Q: The target is a bacterial winged helix-turn-helix domain-containing protein, possibly just one domain of it: MKKTDFIVQDLLSKIYQGAYNLNKLPNQRKLASSYKVSRFTIQKAIADLVDMGIISTIQGSGIFINKKALKIH

The binder is a nanobody, numbered sequentially along its chain, and starts as: QVQLVESGGGLVQVGGSLRLSCVVSGSISNILFMGWYRQAPGKRREMVADIVNGKYTFYAGSVKGRFTISRDNAKKTSYLQMNNVKPEDTGVYYCRLNGKREYWGQGTQVTVSS

Computed backbone of the complex, before any changes:
Amino acid sequence: MKKTDFIVQDLLSKIYQGAYNLNKLPNQRKLASSYKVSRFTIQKAIADLVDMGIISTIQGSGIFINKKALKIH
Amino acid sequence: QVQLVESGGGLVQVGGSLRLSCVVSGSISNILFMGWYRQAPGKRREMVADIVNGKYTFYAGSVKGRFTISRDNAKKTSYLQMNNVKPEDTGVYYCRLNGKREYWGQGTQVTVSS
């Protein structure tokens, strides 16, 4: 399993479990630190989640989860 | 026109196994989510298992290690293998596809008895 795939899998698992307040992920710097990977690796994982429609990035505001796409409450 | 038809539900003993199938008819493109949901009497419909982007699989905590989601693209079929079933697994099981549009099946009843 590539590092990117592991991170995408782990983030999705936490999203399904309701781990993130305000439907907002930690920023990419914090994610890179938490997973002990490069910022580039996090950028790839975030891009994959954006392509899936699971999250959105809003410049200046952060990374937000699209609850409707996941059909979670 | 797309339709989802669940089958394989029925009566199963506690600790037993059951395999649900969901057959897709019609043309579907850009399937992003393929999964199984269930609804017990008096409860909200909840996610049981999901395949995201054809690659990432997820399970509700209550079924992890006991249930396995899979698919057969040639047969346009999704499967839910239910092992070591418990009374709390009783409910109506619905197949869901989501991509360009969201589709639900009509459901198949699973009843776990002692």

Where do they meet?

A: All structures and effects on binding here are computed predictions, not measurements. The nanobody's CDR2 lies along a target helix bearing Asp5, Val8, Gln9, Leu12, Ser13 and Tyr16. CDR1 reaches the target's Met52, Ile54, Ala69 and Leu70, while CDR3 and nearby framework residues meet its tail at Lys71 and His73. Each trial makes substitutions in the nanobody and is compared with the baseline, the best design so far.

Q: Is F58G+R96M neutral for binding?

A: No, it is predicted to be detrimental, so the starting design stays. In CDR2, Phe58 covers the target's Gln9, Leu12, Ser13 and Tyr16, and in CDR3, Arg96 lies against its Lys71. The variant has no reliable pose. Glycine plausibly leaves the helix uncovered, but methionine may share the blame.

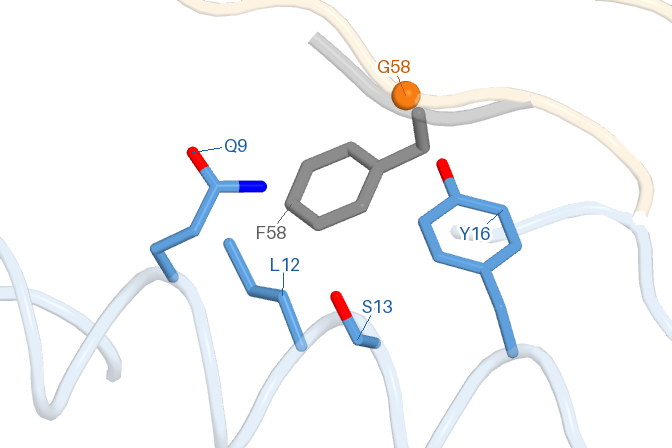
F58G, overlaid on the earlier design's pose, with the old side chain gray, the new residue orange and target Gln9, Leu12, Ser13 and Tyr16 blue. The close-ups each come from a single predicted structure, whose polar contacts are dashed; a bond that most other predictions lack is treated as absent in the text.

Q: Does binding go down after R96K?

A: No, it is predicted to stay about level, and the baseline is unchanged. Lysine keeps a long, positive side chain where arginine meets the target's Lys71. The pose is uncertain, however, so this is weak evidence that the two are interchangeable.

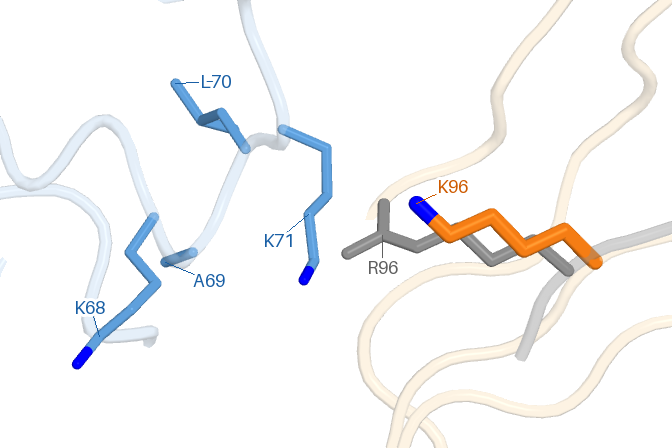
R96K beside target Lys68, Ala69, Leu70 and Lys71.

Q: How would you tag F58I+N98F: better, worse or a tie?

A: Far better in the prediction, and it becomes the baseline. Ile58 gives up the target's Gln9 but keeps Leu12, Ser13 and Tyr16, and the binder's Asp50 now rests against Tyr16 too. In CDR3, Phe98 sits against target Ala69, which asparagine only grazes. A more compact group on the helix and more nonpolar contact near the tail could both help.

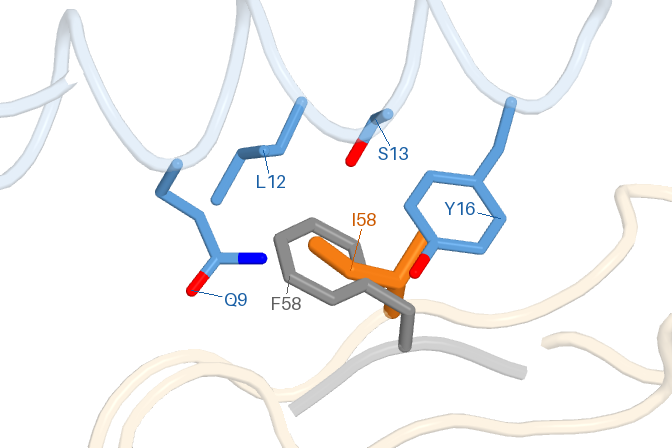
F58I against target Gln9, Leu12, Ser13 and Tyr16.

Q: Is F33Y+R96Q a neutral change?

A: No, it is predicted to be very detrimental. In the baseline, CDR1's Phe33 touches the target's Ile54, Ala69 and Leu70, and Arg96 hydrogen-bonds to the Ala69 backbone while lying along Lys71. The variant cannot be placed with confidence. A hydroxyl may suit that nonpolar patch poorly, and glutamine may be too short for the bond.

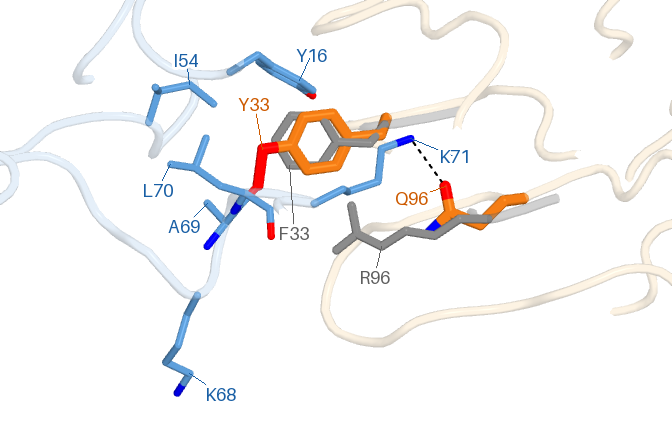
F33Y+R96Q with target Tyr16, Ile54, Lys68, Ala69, Leu70 and Lys71.

Q: Does N53Q+Y56F lower binding?

A: Yes, predicted binding falls. Both residues are in CDR2. Gln53 touches the target's Met52 as asparagine does, and Phe56 keeps tyrosine's contacts with Asp5, Val8, Gln9, Leu12 and Met52. What disappears is the hydroxyl's hydrogen bond to Asp5, a likely cause, though the trial does not isolate it.

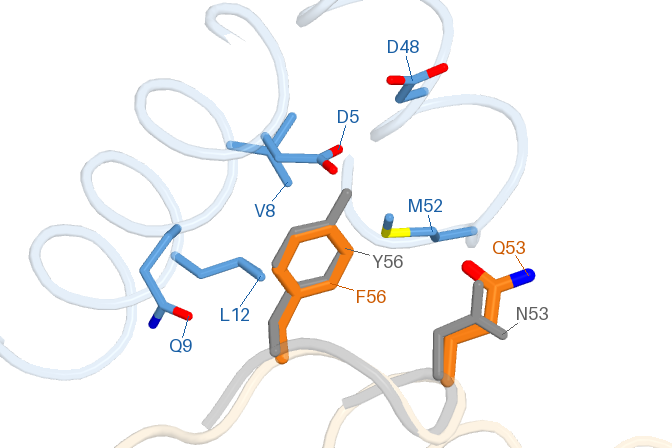
N53Q+Y56F with target Asp5, Val8, Gln9, Leu12, Asp48 and Met52.

Q: Better, worse or a tie for L32N?

A: Worse, as modelled. Leu32 in CDR1 rests on the target's Met52, whereas asparagine only brushes it and Asp51. The binder's Val52 picks up contact with Met52, and its Ile58 loses Ser13. A polar amide seems a poor replacement for leucine beside a greasy methionine.

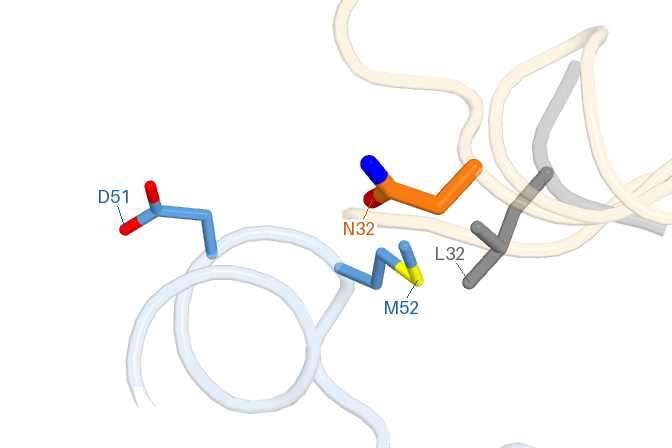
L32N near target Asp51 and Met52.

Q: Does F33Y+R96N leave binding unaffected?

A: No, the predicted effect is detrimental. Tyr33 keeps the target's Ile54 and Ala69 but trades Leu70 for Lys71. The short Asn96 loses the backbone bond to Ala69 and hardly reaches Lys71. Since F33Y again comes with the loss of arginine, its own cost remains unclear.

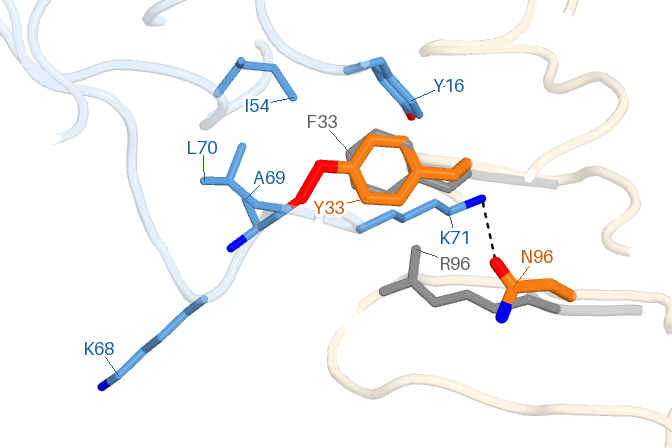
F33Y+R96N with target Tyr16, Ile54, Lys68, Ala69, Leu70 and Lys71.

Q: Is binding weaker with D50K+N53Q?

A: Yes, it is expected to be far weaker, and no dependable pose emerges. In the baseline, CDR2's Asp50 hydrogen-bonds to the target's Tyr16, and Asn53 touches its Met52. Lysine swaps a short hydrogen-bond acceptor for a long, positive donor. N53Q still allows a pose when paired with Y56F, so suspicion falls mainly on D50K.

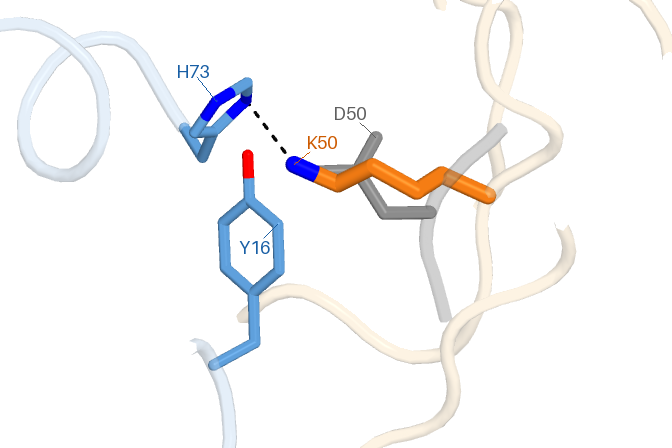
D50K near target Tyr16 and His73.

Q: Which tag fits I58F+F98D: better, worse or tie?

A: Worse, by prediction. Phe58 regains the target's Gln9 alongside Leu12, Ser13 and Tyr16, and Asp98 exchanges the ring's contact with Ala69 for a salt bridge to target Lys68. Together, broader contact and a new charge pair apparently fail to make up for what they replace.

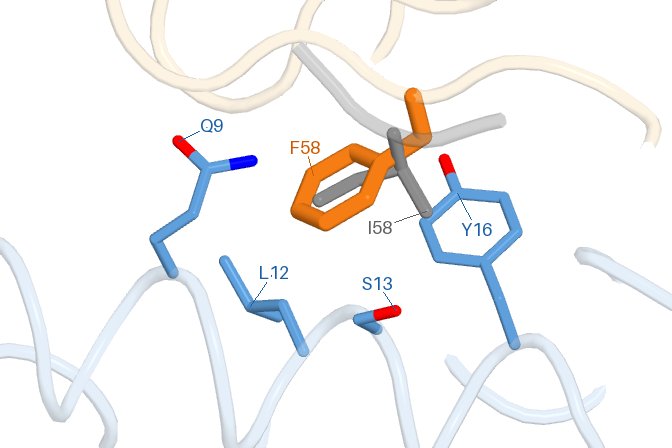
I58F against target Gln9, Leu12, Ser13 and Tyr16.

Q: Is Y56I neutral?

A: No, it is predicted to be highly detrimental, leaving the pose unresolved. The binder's Tyr56 spans the target's Asp5, Val8, Gln9, Leu12 and Met52, and hydrogen-bonds to Asp5. Isoleucine has neither the broad ring nor the hydroxyl, so being hydrophobic is probably not enough here.

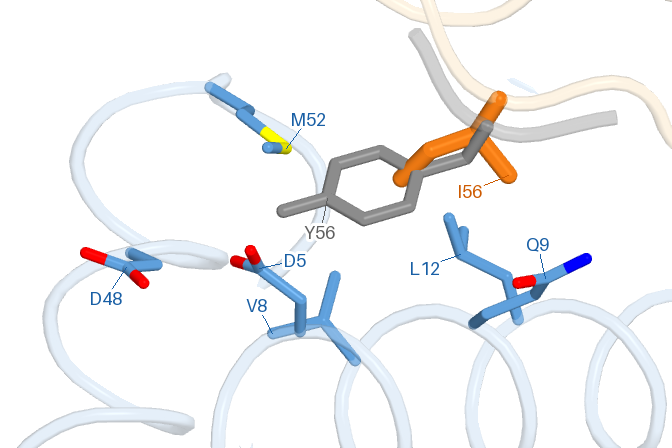
Y56I with target Asp5, Val8, Gln9, Leu12, Asp48 and Met52.

Q: Does binding drop with D50Y+N53L?

A: Yes, steeply in the prediction, with no trustworthy pose. Tyrosine puts a bulky ring where the binder's small Asp50 bonds to target Tyr16. Leucine at 53 looks chemically suited to target Met52, but any benefit is hidden in this pairing.

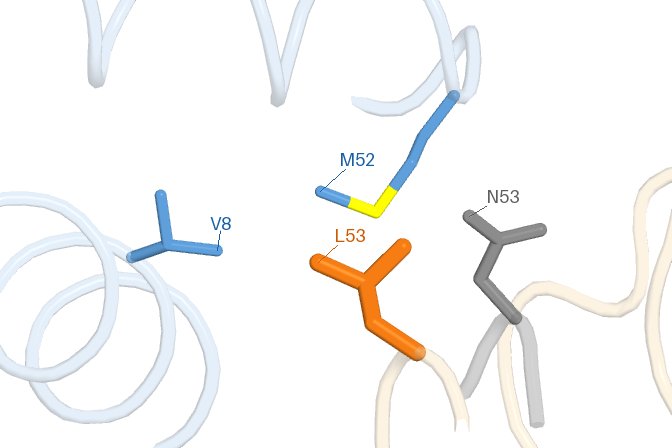
N53L near target Val8 and Met52.

Q: Tag N53Y+E102P as better, worse or a tie.

A: The prediction says worse. Tyr53 still meets the target's Met52, but proline in CDR3 removes Glu102's salt bridge to Lys71 and makes no lasting contact. The binder's Phe33 also loses Ala69 and Leu70, and Arg96 no longer lies along Lys71, although framework Tyr37 gains Ile72. Proline may reshape the loop and loosen its hold on the tail.

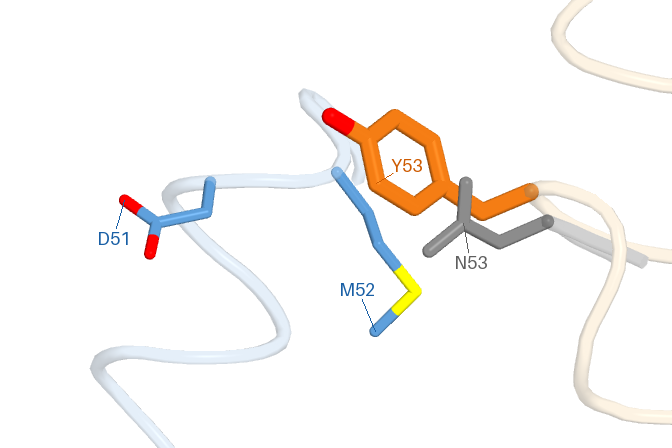
N53Y near target Asp51 and Met52.

Q: Is L32Y neutral as far as binding goes?

A: No, it is computed to be detrimental. Tyrosine touches the target's Met52 just as leucine does, while the binder's Val52 loses target Tyr16. The contacts explain little, but with L32N this suggests that a medium-sized aliphatic group fits best.

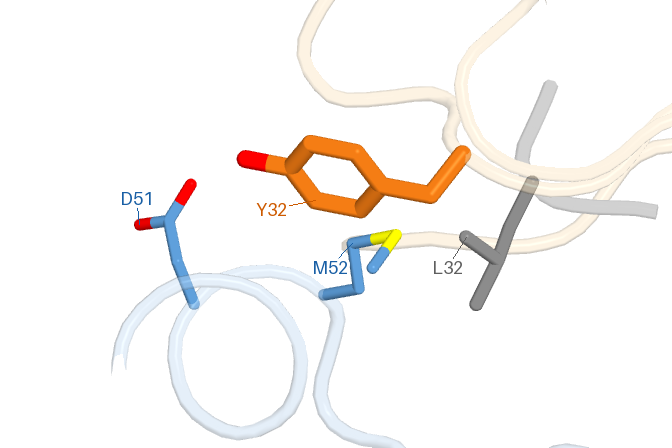
L32Y near target Asp51 and Met52.

Q: Does F33I reduce binding?

A: No, predicted binding rises, and this becomes the baseline. Ile33 keeps the target's Ala69 and Leu70 but releases Ile54, which the binder's Leu32 and Val52 take up. Arg96 gains a hydrogen bond to the target's Lys68 backbone, while Val52 loses Tyr16 and Ile58 loses Ser13. The smaller nonpolar side chain may let its neighbors settle closer.

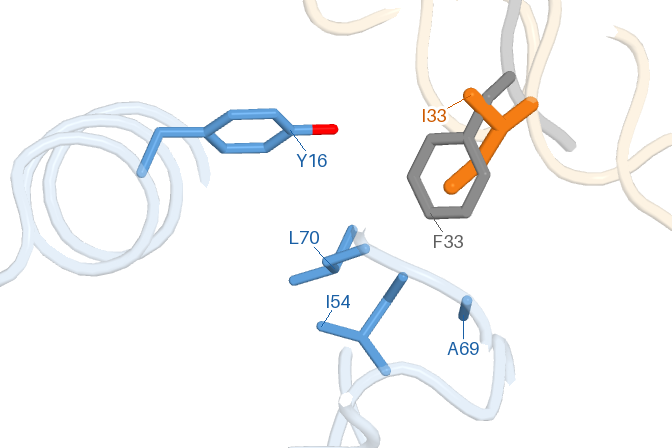
F33I with target Tyr16, Ile54, Ala69 and Leu70.

Q: Is D50V+N53V better, worse or a tie?

A: Far worse in the prediction, and its placement is uncertain. Valine is close to aspartate in size but cannot hydrogen-bond to the target's Tyr16, so bulk alone seems unlikely to explain the losses at position 50. Still, every such trial also replaces Asn53, the binder's contact with target Met52.

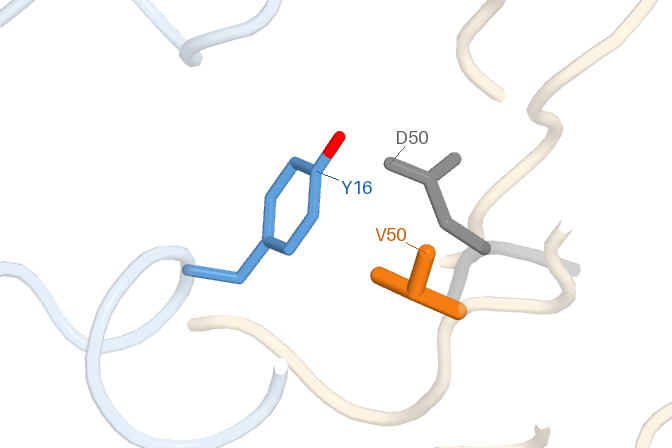
D50V beside target Tyr16.

Q: Is T57E+F98L a neutral change?

A: No, it is predicted to be beneficial, and the baseline takes both substitutions. Glu57 keeps threonine's hydrogen bond to target Gln9, made through the binder's backbone. Leu98 meets the target's Leu70 and Lys71, where phenylalanine meets Lys68 and Ala69, and Arg96 gains bonds to the backbone of Leu70 and Lys71. The binder's Val52 trades Ile54 for Tyr16, Ile33 loses Ala69, and Tyr37 loses Lys71. The tail seems to find a better seat, though Glu57 may contribute too.

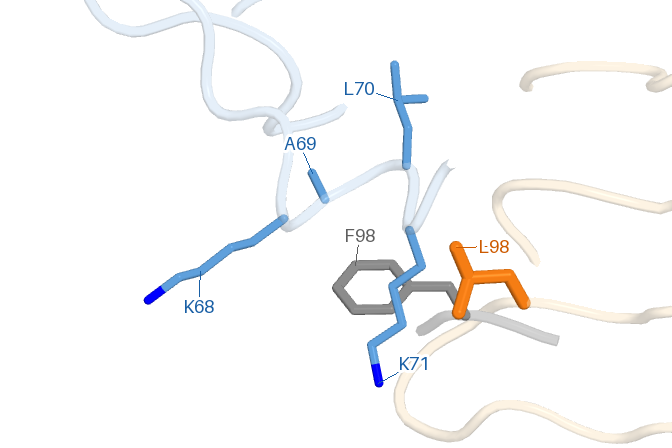
F98L with target Lys68, Ala69, Leu70 and Lys71.

Q: Does binding go down after M34I+L98F?

A: Yes, it is predicted to go down. Neither side chain at CDR1 position 34 makes steady target contact. Phe98 returns to the target's Lys68 and Ala69, the surrounding contacts revert, and Arg96 loses its bonds to the Leu70 and Lys71 backbone. That supports leucine at 98, although M34I could act indirectly.

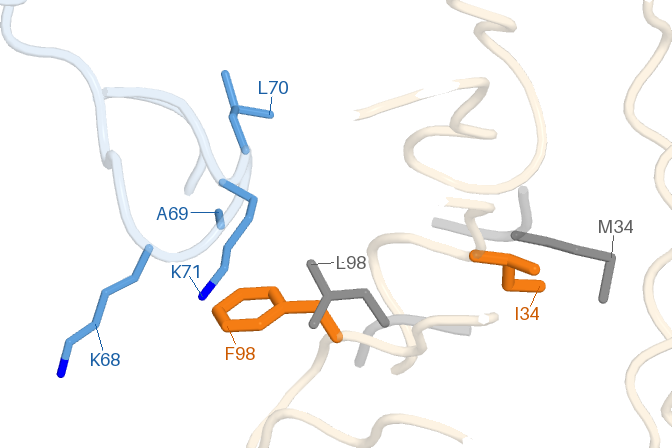
M34I+L98F with target Lys68, Ala69, Leu70 and Lys71.

Q: Which tag does I58W get: better, worse or tie?

A: Far worse, as computed, with no convincing pose. The binder's Ile58 sits against the target's Leu12 and Tyr16, and tryptophan's double ring is probably too large for that space.

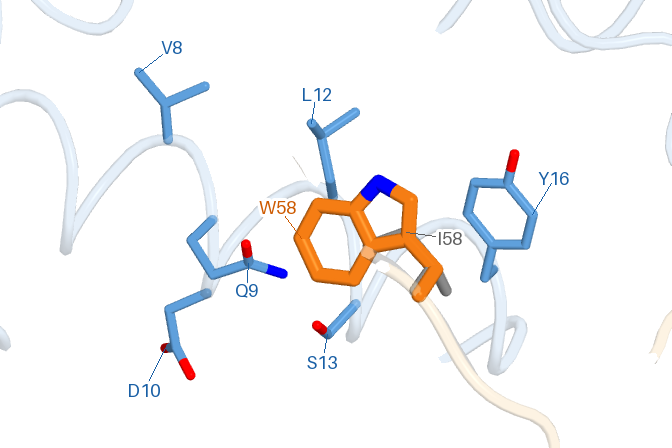
I58W, overlaid on the earlier design's pose, with target Val8, Gln9, Asp10, Leu12, Ser13 and Tyr16.

Q: Which design comes out best overall?

A: The one carrying F33I+T57E+F58I+N98L. It is predicted to bind far better than the start, with a confidently modelled interface. Its sequence is: QVQLVESGGGLVQVGGSLRLSCVVSGSISNILIMGWYRQAPGKRREMVADIVNGKYEIYAGSVKGRFTISRDNAKKTSYLQMNNVKPEDTGVYYCRLLGKREYWGQGTQVTVSS

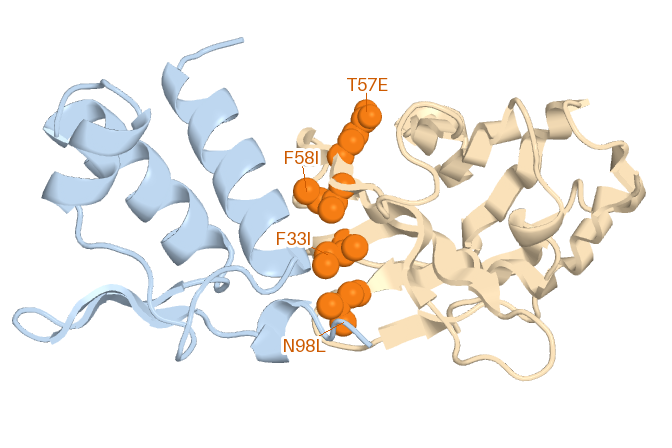
The whole final complex, with the target pale blue, the binder pale orange and side chains that differ from the start as orange spheres.

Q: What does this target want from a binder?

A: Along the target's Asp5-to-Tyr16 helix, the predictions favor tyrosine at binder position 56, with its ring reaching across to Met52 and its hydroxyl bonded to Asp5. They favor a medium-sized hydrophobic residue at 58, against Leu12 and Tyr16, and keeping the Asp50 bond to Tyr16 together with Asn53, though those two are never tested singly. The binder's Lys55 adds a salt bridge to Asp5, but no trial probes it.

Elsewhere, they favor aliphatic side chains: Leu32 against target Met52, Ile33 against Leu70, and probably Leu98 against Leu70 and Lys71. A long hydrogen-bond donor such as Arg96 suits the tail's backbone.

The predictions argue against losing the ring at 56, tryptophan at 58, and asparagine or tyrosine at 32. Paired substitutions also caution against glycine at 58, uncharged residues at 96 and proline at 102. At the nonpolar patches, fit appears to matter more than bulk.